Scientist: We have a nanobody designed against a HicA family toxin, from a type II toxin-antitoxin system of the DPANN group.

The target sequence is: MRLTPIDANRLVKVLGLIGYFPVRQRGSHLILENQQTRKITVVPMRGKDVGVGLLGMILKEVGLSKEEYHRLLVKV

The starting design is: QLQLVESGGGLVQAGGSMRLSCAASRNISRIVLGWHRQAPGKQRELVAKIYQDVALYADSVKGRFTISRDNTKNTVYLQMNSLKVEDTAVYYCAALDLESGGLYWGQGTQVTVSS

Computed backbone of the complex, before any changes:
Amino acid sequence: MRLTPIDANRLVKVLGLIGYFPVRQRGSHLILENQQTRKITVVPMRGKDVGVGLLGMILKEVGLSKEEYHRLLVKV
Amino acid sequence: QLQLVESGGGLVQAGGSMRLSCAASRNISRIVLGWHRQAPGKQRELVAKIYQDVALYADSVKGRFTISRDNTKNTVYLQMNSLKVEDTAVYYCAALDLESGGLYWGQGTQVTVSS
């Protein structure tokens, strides 16, 4: 399955399902931390949509395969 | 400043249910809200937290506790079902203001689960 742009708020919900919760907002950037692993990722909230390139980098950073990501999308 | 007021604690028999409430002094839309607990002789631990519609739970309470919120009342709730003696603790409401980074705590409410 290929990636498509996603609403930033929807991506935040997906990341929440795998344990990433916001810890700070700096300007248009929402900083999220995984409760268990303490790993960090950043979601830009400007313009609503996160493009495919950045989405792919975030999924790799948080350890989600494209298949797992699409499965989680159904829930948000 | 953000003030948090918990209510709803008390004594309950094992297997019973209890609902905690926490009223915030201002709008909670950009706030991460949560519940922590501290049993005697133990460290304070996360029970559940919520941002927008997404919640995260400690493994020990999954399936038994539900966190929810009502933005119109600036209130977060913890519904506790199938209570165990091990759930006995002081429960604290917590709020993280994402813009300022401020972390705020309520005074705590005692929950006691008797066998």
């Amino acid at each position: 399955m290929r990636l498509t742009p996603i609403d930033a708020n929807r991506l935040v919900k997906v990341l929440g399902l795998i344990g990433y919760f916001p810890v700070r907002q700096r300007g248009s950037h929402l900083i999220l931390e995984n409760q268990q692993t303490r790993k960090i990722t950043v979601v830009p909230m400007r313009g609503k949509d996160v493009g495919v390139g950045l989405l792919g980098m975030i999924l790799k950073e948080v350890g989600l395969s494209k298949e797992e990501y699409h499965r989680l999308l159904v829930k948000v | 400043q953000l003030q948090l007021v918990e209510s709803g604690g008390g004594l309950v028999q094992a297997g019973g249910s209890m609902r905690l409430s926490c009223a915030a002094s201002r709008n909670i839309s950009r706030i991460v809200l949560g519940w922590h607990r501290q049993a005697p002789g133990k460290q304070r631990e996360l029970v559940a937290k919520i941002y927008q519609d997404v919640a995260l739970y400690a493994d020990s309470v999954k399936g038994r506790f539900t966190i929810s919120r009502d933005n119109t009342k600036n209130t977060v709730y913890l519904q506790m079902n199938s209570l165990k003696v091990e759930d006995t603790a002081v429960y604290y409401c917590a709020a993280l203001d994402l813009e300022s980074g401020g972390l705020y705590w309520g005074q705590g409410t005692q929950v006691t689960v008797s066998s």

How does it sit?

Colleague: Every structure and outcome here is computed, and none is a laboratory measurement. Numbering is sequential along each chain, with no antibody scheme.

In the binder's CDR2, Y51 rests on target V12, F21 and P22. Binder K49 and L56 lie against target F21 and Q35, with K49 hydrogen bonding to Q35. Along a target helix, binder D53 forms a salt bridge with K13, and binder V54 meets K13 and G16.

CDR3 follows a target strand. Binder L98 covers P22, V23 and R24 and shares a backbone hydrogen bond with Q25. The backbone of binder L98, E99 and S100 hydrogen bonds to target R24, while binder L96 touches V23. In CDR1, R30 hydrogen bonds to target Q25 and V32 touches target P22.

Scientist: Call the best design so far the template. What happens with K49D and L56F, both in CDR2?

Colleague: The pair is expected to hurt badly, so the template stays. The binder can no longer be placed reliably. Reversing a charge and adding a ring may both disturb the fit against target F21 and Q35, but this round cannot separate them.

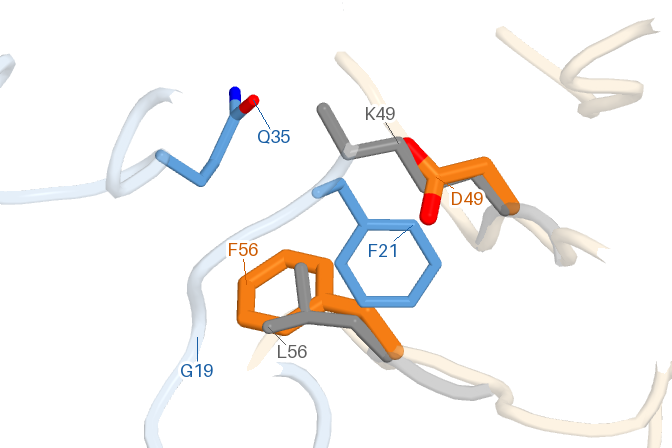
K49D and L56F laid onto the earlier pose near target F21 and Q35, with old side chains gray, new ones orange and target residues blue. Dashes in these pictures mark polar contacts in a single prediction; the discussion ignores those that don't recur across predictions.

Scientist: What about V32W in CDR1 with L96F in CDR3?

Colleague: That variant is a far poorer predicted binder and is dropped. The original side chains touch target P22 and V23, whereas the two aromatics yield no dependable binding geometry. Perhaps there is too little room beside the strand for both.

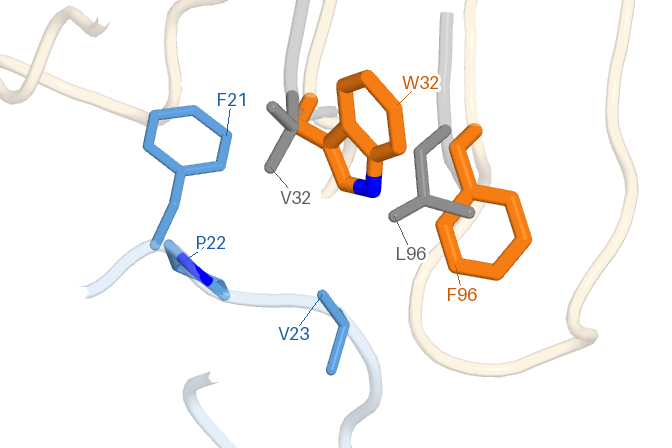
V32W and L96F with target F21, P22 and V23.

Scientist: And V54L alone, in CDR2?

Colleague: It outperforms the template in silico and takes its place. Valine touches target K13 and G16, while leucine keeps G16 and trades K13 for F21. Its extra carbon plausibly lets it reach the aromatic ring, a good partner for a nonpolar side chain.

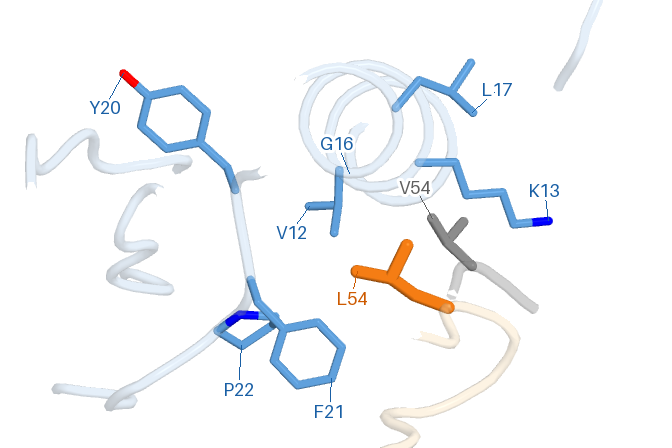
V54L with target K13, G16 and F21.

Scientist: How does L98N in CDR3 fare?

Colleague: It is predicted to destabilize the complex severely, so leucine stays. L98 lies along the target strand from P22 to Q25, and with asparagine no trustworthy pose emerges. A small polar amide probably cannot replace that nonpolar coverage.

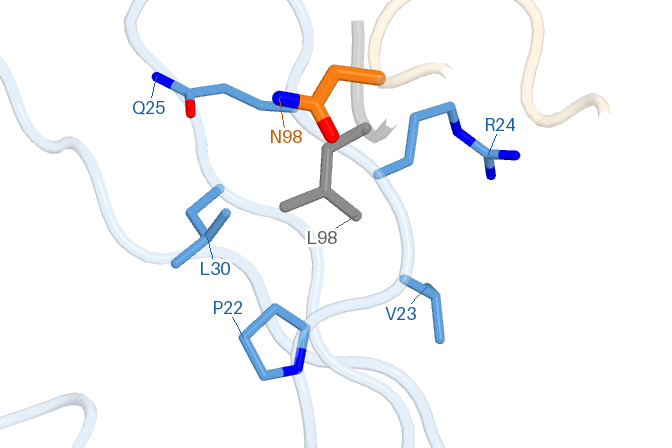
L98N with target P22, V23, R24 and Q25.

Scientist: Suppose L54P in CDR2 comes with L98K in CDR3.

Colleague: Together they are predicted to be very damaging, and neither is kept. The binder adopts a different pose. Proline holds no lasting contact where leucine meets target G16 and F21, and lysine leaves the strand, only grazing target G16, L17 and G19. Either the constrained backbone or the new charge could be responsible.

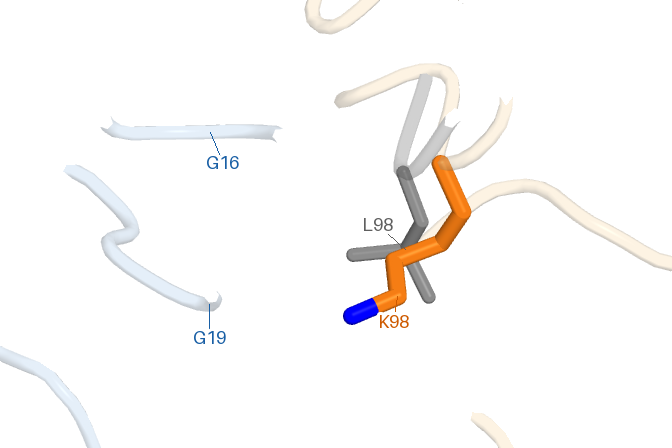
L98K near target G16 and G19, with the old binder laid onto the new pose.

Scientist: What does K49Q do by itself?

Colleague: It underperforms in silico, so K49 remains. Glutamine still lies against target F21, but the hydrogen bond to Q35 disappears. Although glutamine can form such bonds, it may lack the reach of lysine here.

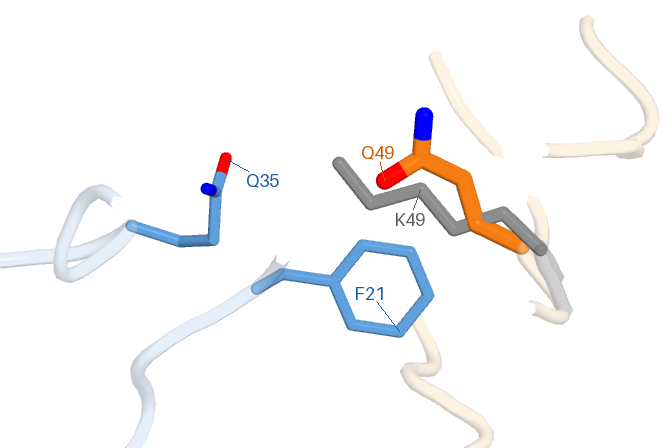
K49Q with target F21 and Q35.

Scientist: How about I31W in CDR1 and E99R in CDR3?

Colleague: This pair is expected to help, and both join the template. R99 keeps the backbone hydrogen bond to target R24 and adds contact with Q25, while binder Y51 gains target L30. Neither residue at 31 touches the target consistently. The added packing may explain the gain, though an indirect effect of tryptophan cannot be excluded.

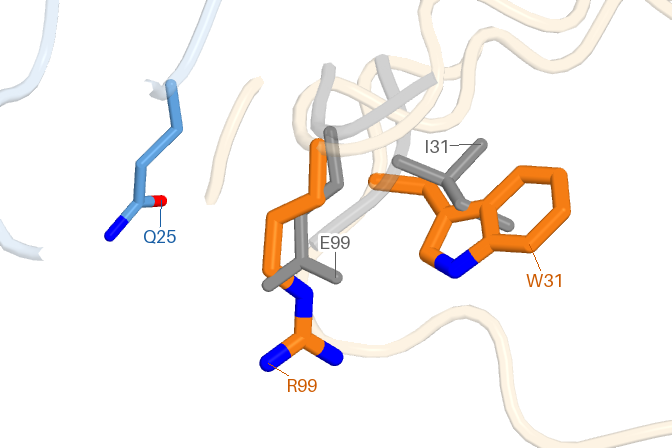
I31W and E99R with target Q25.

Scientist: What comes of K49I with D53E, in CDR2?

Colleague: The result is a poorer predicted binder, and the template stands. Isoleucine keeps target F21 but cannot hydrogen bond to Q35 through its side chain. Glutamate only brushes target K13, losing the salt bridge despite having the same charge as aspartate. Nearby packing shifts too, with binder Y51 losing target L30 and binder L54 moving from G16 to K13. Both lost polar links may matter.

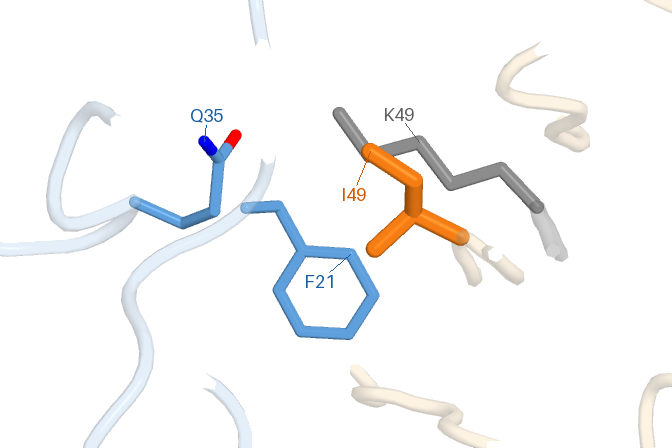
K49I with target F21 and Q35.

Scientist: And the single mutation L98E?

Colleague: It is expected to hurt greatly and is discarded. The pose changes, and glutamate touches the target's own L54 in place of P22 through Q25. Burying a carboxylate against proline and valine is costly, which could explain the move.

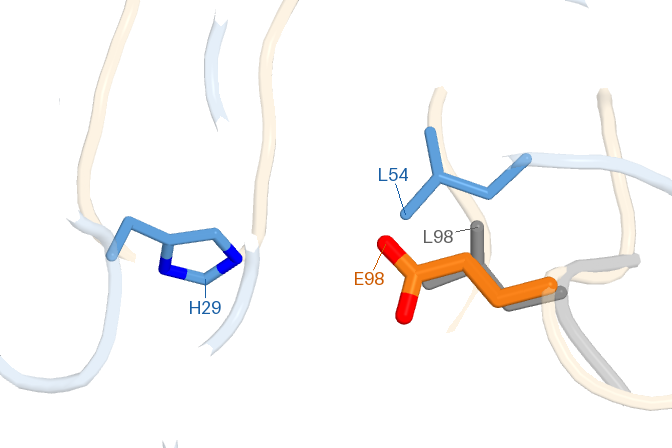
L98E near target H29 and L54, with the old binder laid onto the new pose.

Scientist: What if Y51W in CDR2 accompanies S100R in CDR3?

Colleague: They are predicted to be tolerated, with about no net change, so the template is unaltered. Tryptophan retains target F21, P22 and L30 and adds V12. R100 loses the backbone hydrogen bond to target R24 and scarcely meets it. A gain and a loss may cancel, or both may be small.

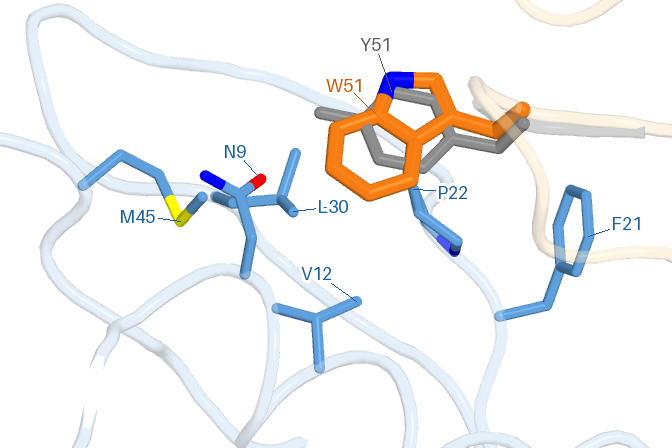
Y51W with target V12, F21, P22 and L30.

Scientist: How does a round with L54H and L56R in CDR2 turn out?

Colleague: The combination is predicted to destabilize the complex and is left behind. Histidine keeps target G16 and F21 and adds K13. Arginine keeps F21 but exchanges Q35 for a hydrogen bond to the backbone of target G19, and binder R99 loses target Q25. The contacts alone do not settle why, though polar groups may suit the surroundings of F21 less well than leucines.

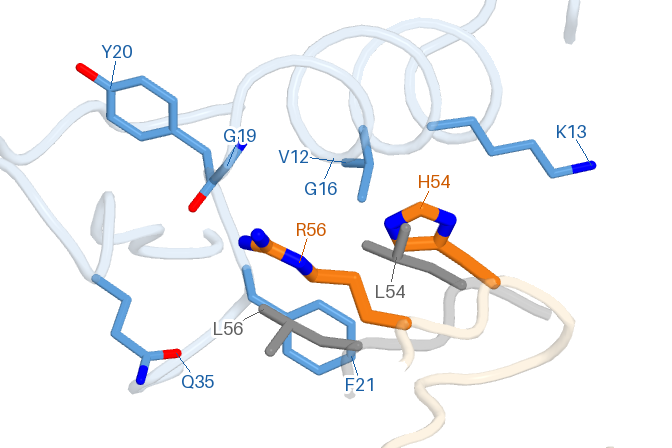
L54H and L56R with target K13, G16, G19, F21 and Q35.

Scientist: What about Y51N together with L54V?

Colleague: That design underperforms by a wide margin in silico, so neither is adopted. Asparagine touches target F21 and P22 but misses L30, and valine falls back from F21 to K13. In CDR3, R99 loses target Q25 and S100 loses its bond to R24. Undoing the earlier leucine gain probably costs something, and removing the ring may add to it.

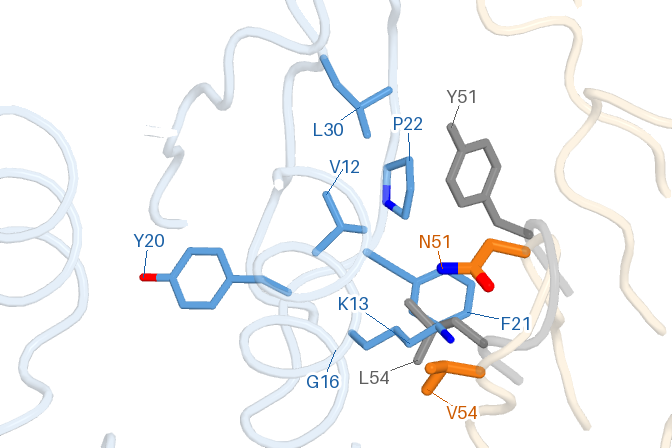
Y51N and L54V with target K13, G16, F21, P22 and L30.

Scientist: And Y51W paired with L56Y?

Colleague: This gives a better predicted binder, which becomes the template. Tryptophan again adds target V12 to F21, P22 and L30. Tyrosine preserves the contacts with target F21 and Q35 and adds a hydrogen bond to Q36, although binder R99 loses Q25. Broader nonpolar coverage and a new polar link could both contribute, since neither mutation appears alone.

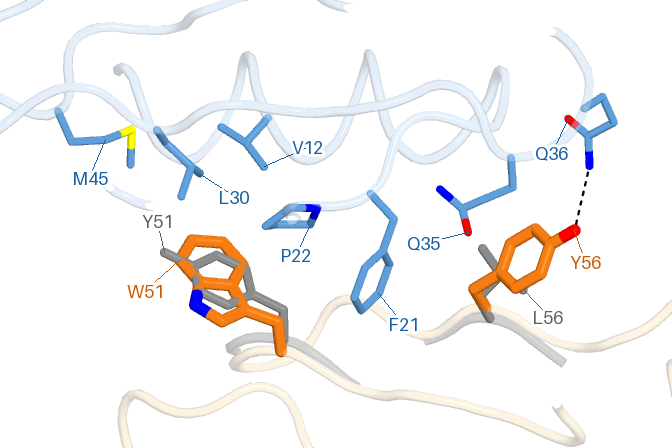
Y51W and L56Y with target V12, F21, P22, L30, Q35 and Q36.

Scientist: What follows from D53S in CDR2 with L98N in CDR3?

Colleague: They are predicted to be highly damaging, and the template holds. Serine cannot make the salt bridge to target K13. Asparagine preserves the backbone hydrogen bonds to target R24 and Q25 but lets go of P22 and V23. Given how L98N fares alone, those bonds seem insufficient without the leucine's packing, while the share due to D53S is unknown.

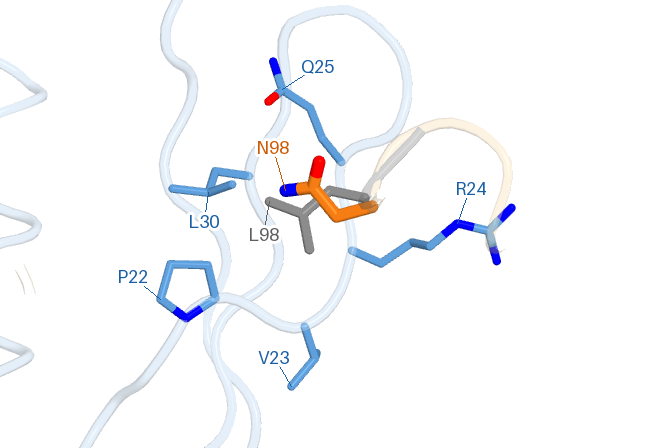
L98N with target P22 through Q25 and L30.

Scientist: How do Y56L and L98Q compare with the template?

Colleague: They make a much poorer predicted binder and are not retained. Leucine at 56 gives up the hydrogen bond to target Q36. Glutamine keeps the backbone bonds and lies against target R24 and Q25, but leaves P22 and V23. That again suggests a need for nonpolar packing at 98, although both mutations may contribute.

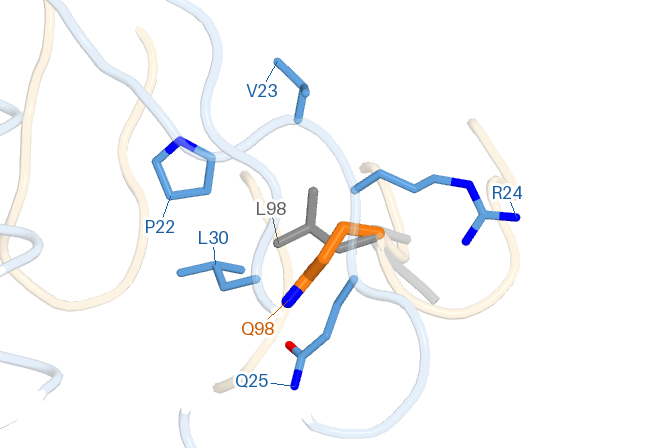
L98Q with target P22, V23, R24 and Q25.

Scientist: Suppose CDR2 takes W51V and Y56W.

Colleague: That is predicted to destabilize the complex greatly, so W51 and Y56 stay. No reliable placement is found, leaving no new contacts to interpret. Valine is probably too small to span target V12, F21, P22 and L30, and tryptophan at 56 may not reproduce tyrosine's bond to Q36.

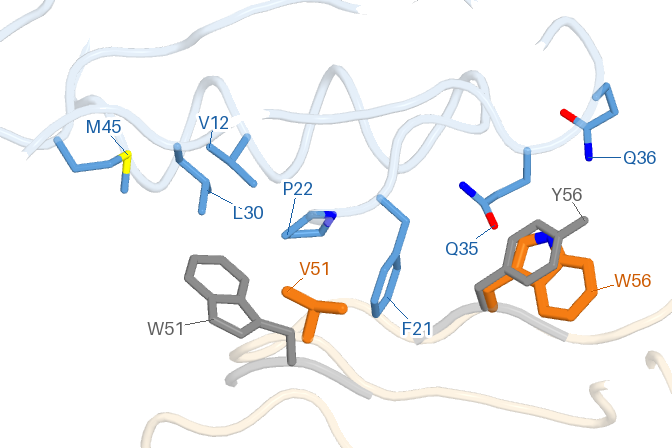
W51V and Y56W laid onto the earlier pose, with target V12, F21, P22, L30 and Q36.

Scientist: What about W51M and its neighbour Q52S?

Colleague: The pair underperforms heavily in silico and is set aside. Methionine reaches target F21 and P22 but loses V12 and L30. Q52 only skims target N9, and serine has no persistent contact. The lost ring looks the likelier cause, though position 52 could affect the loop's shape.

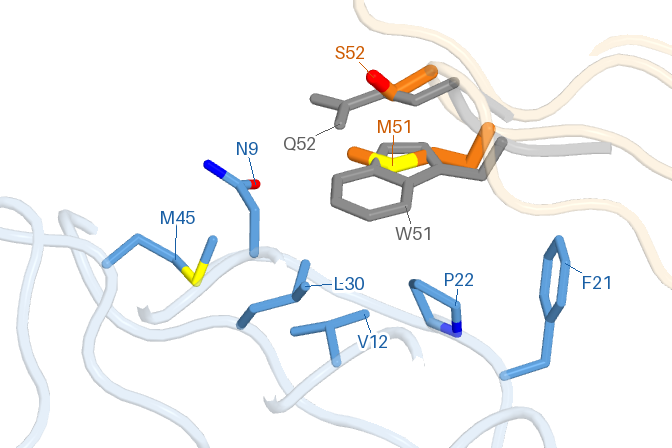
W51M and Q52S with target N9, V12, F21, P22 and L30.

Scientist: And K49I in CDR2 with G101R in CDR3?

Colleague: These are expected to hurt, so the template is unchanged. Isoleucine touches target F21 and Q35 without the hydrogen bond. Where glycine hardly meets target R24, arginine presses a like charge against it, and binder L98 and R99 lose their backbone bonds to R24. Repulsion and lost bonds may outweigh the packing gained elsewhere, such as binder L96 on target V23.

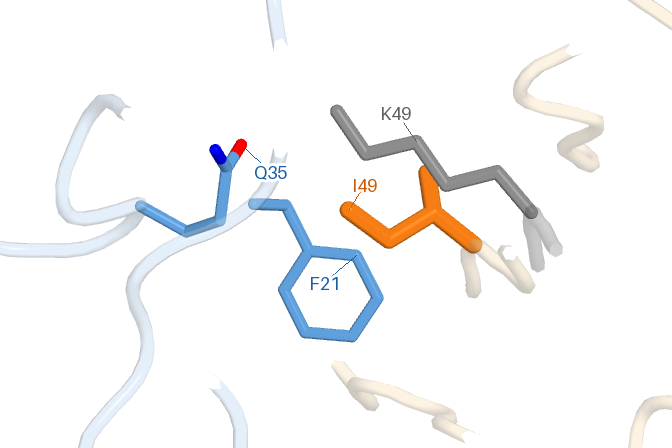
K49I with target F21 and Q35.

Scientist: Which design comes out best overall?

Colleague: The one carrying I31W, Y51W, V54L, L56Y and E99R. It is a far better predicted binder than the start, with a confidently modelled interface.

Its sequence is: QLQLVESGGGLVQAGGSMRLSCAASRNISRWVLGWHRQAPGKQRELVAKIWQDLAYYADSVKGRFTISRDNTKNTVYLQMNSLKVEDTAVYYCAALDLRSGGLYWGQGTQVTVSS

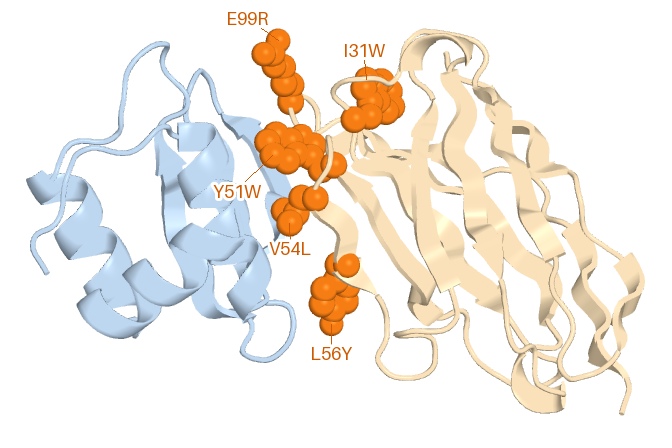
The whole final complex, with the target pale blue, the binder pale orange and side chains that differ from the start as orange spheres.

Scientist: So what does this target want from a binder?

Colleague: The predictions favor nonpolar coverage around target F21, P22 and V23, edged by well-placed polar links. Single mutations give the clearest evidence: leucine at binder 98 along the strand, leucine at 54 reaching F21, and lysine at 49 bonding to Q35. Paired mutations suggest a large aromatic at 51 spanning target V12 and L30, tyrosine at 56 reaching Q36, and aspartate at 53 facing K13. Binder W31 and R99 are favored together, with their separate roles unresolved.

The predictions also favor keeping the CDR3 backbone bonded to target R24 and Q25. They argue against polar or charged residues at binder 98 and against replacing K49. More tentatively, they disfavor smaller side chains at 51, proline at 54, and a positive charge at 101 beside target R24.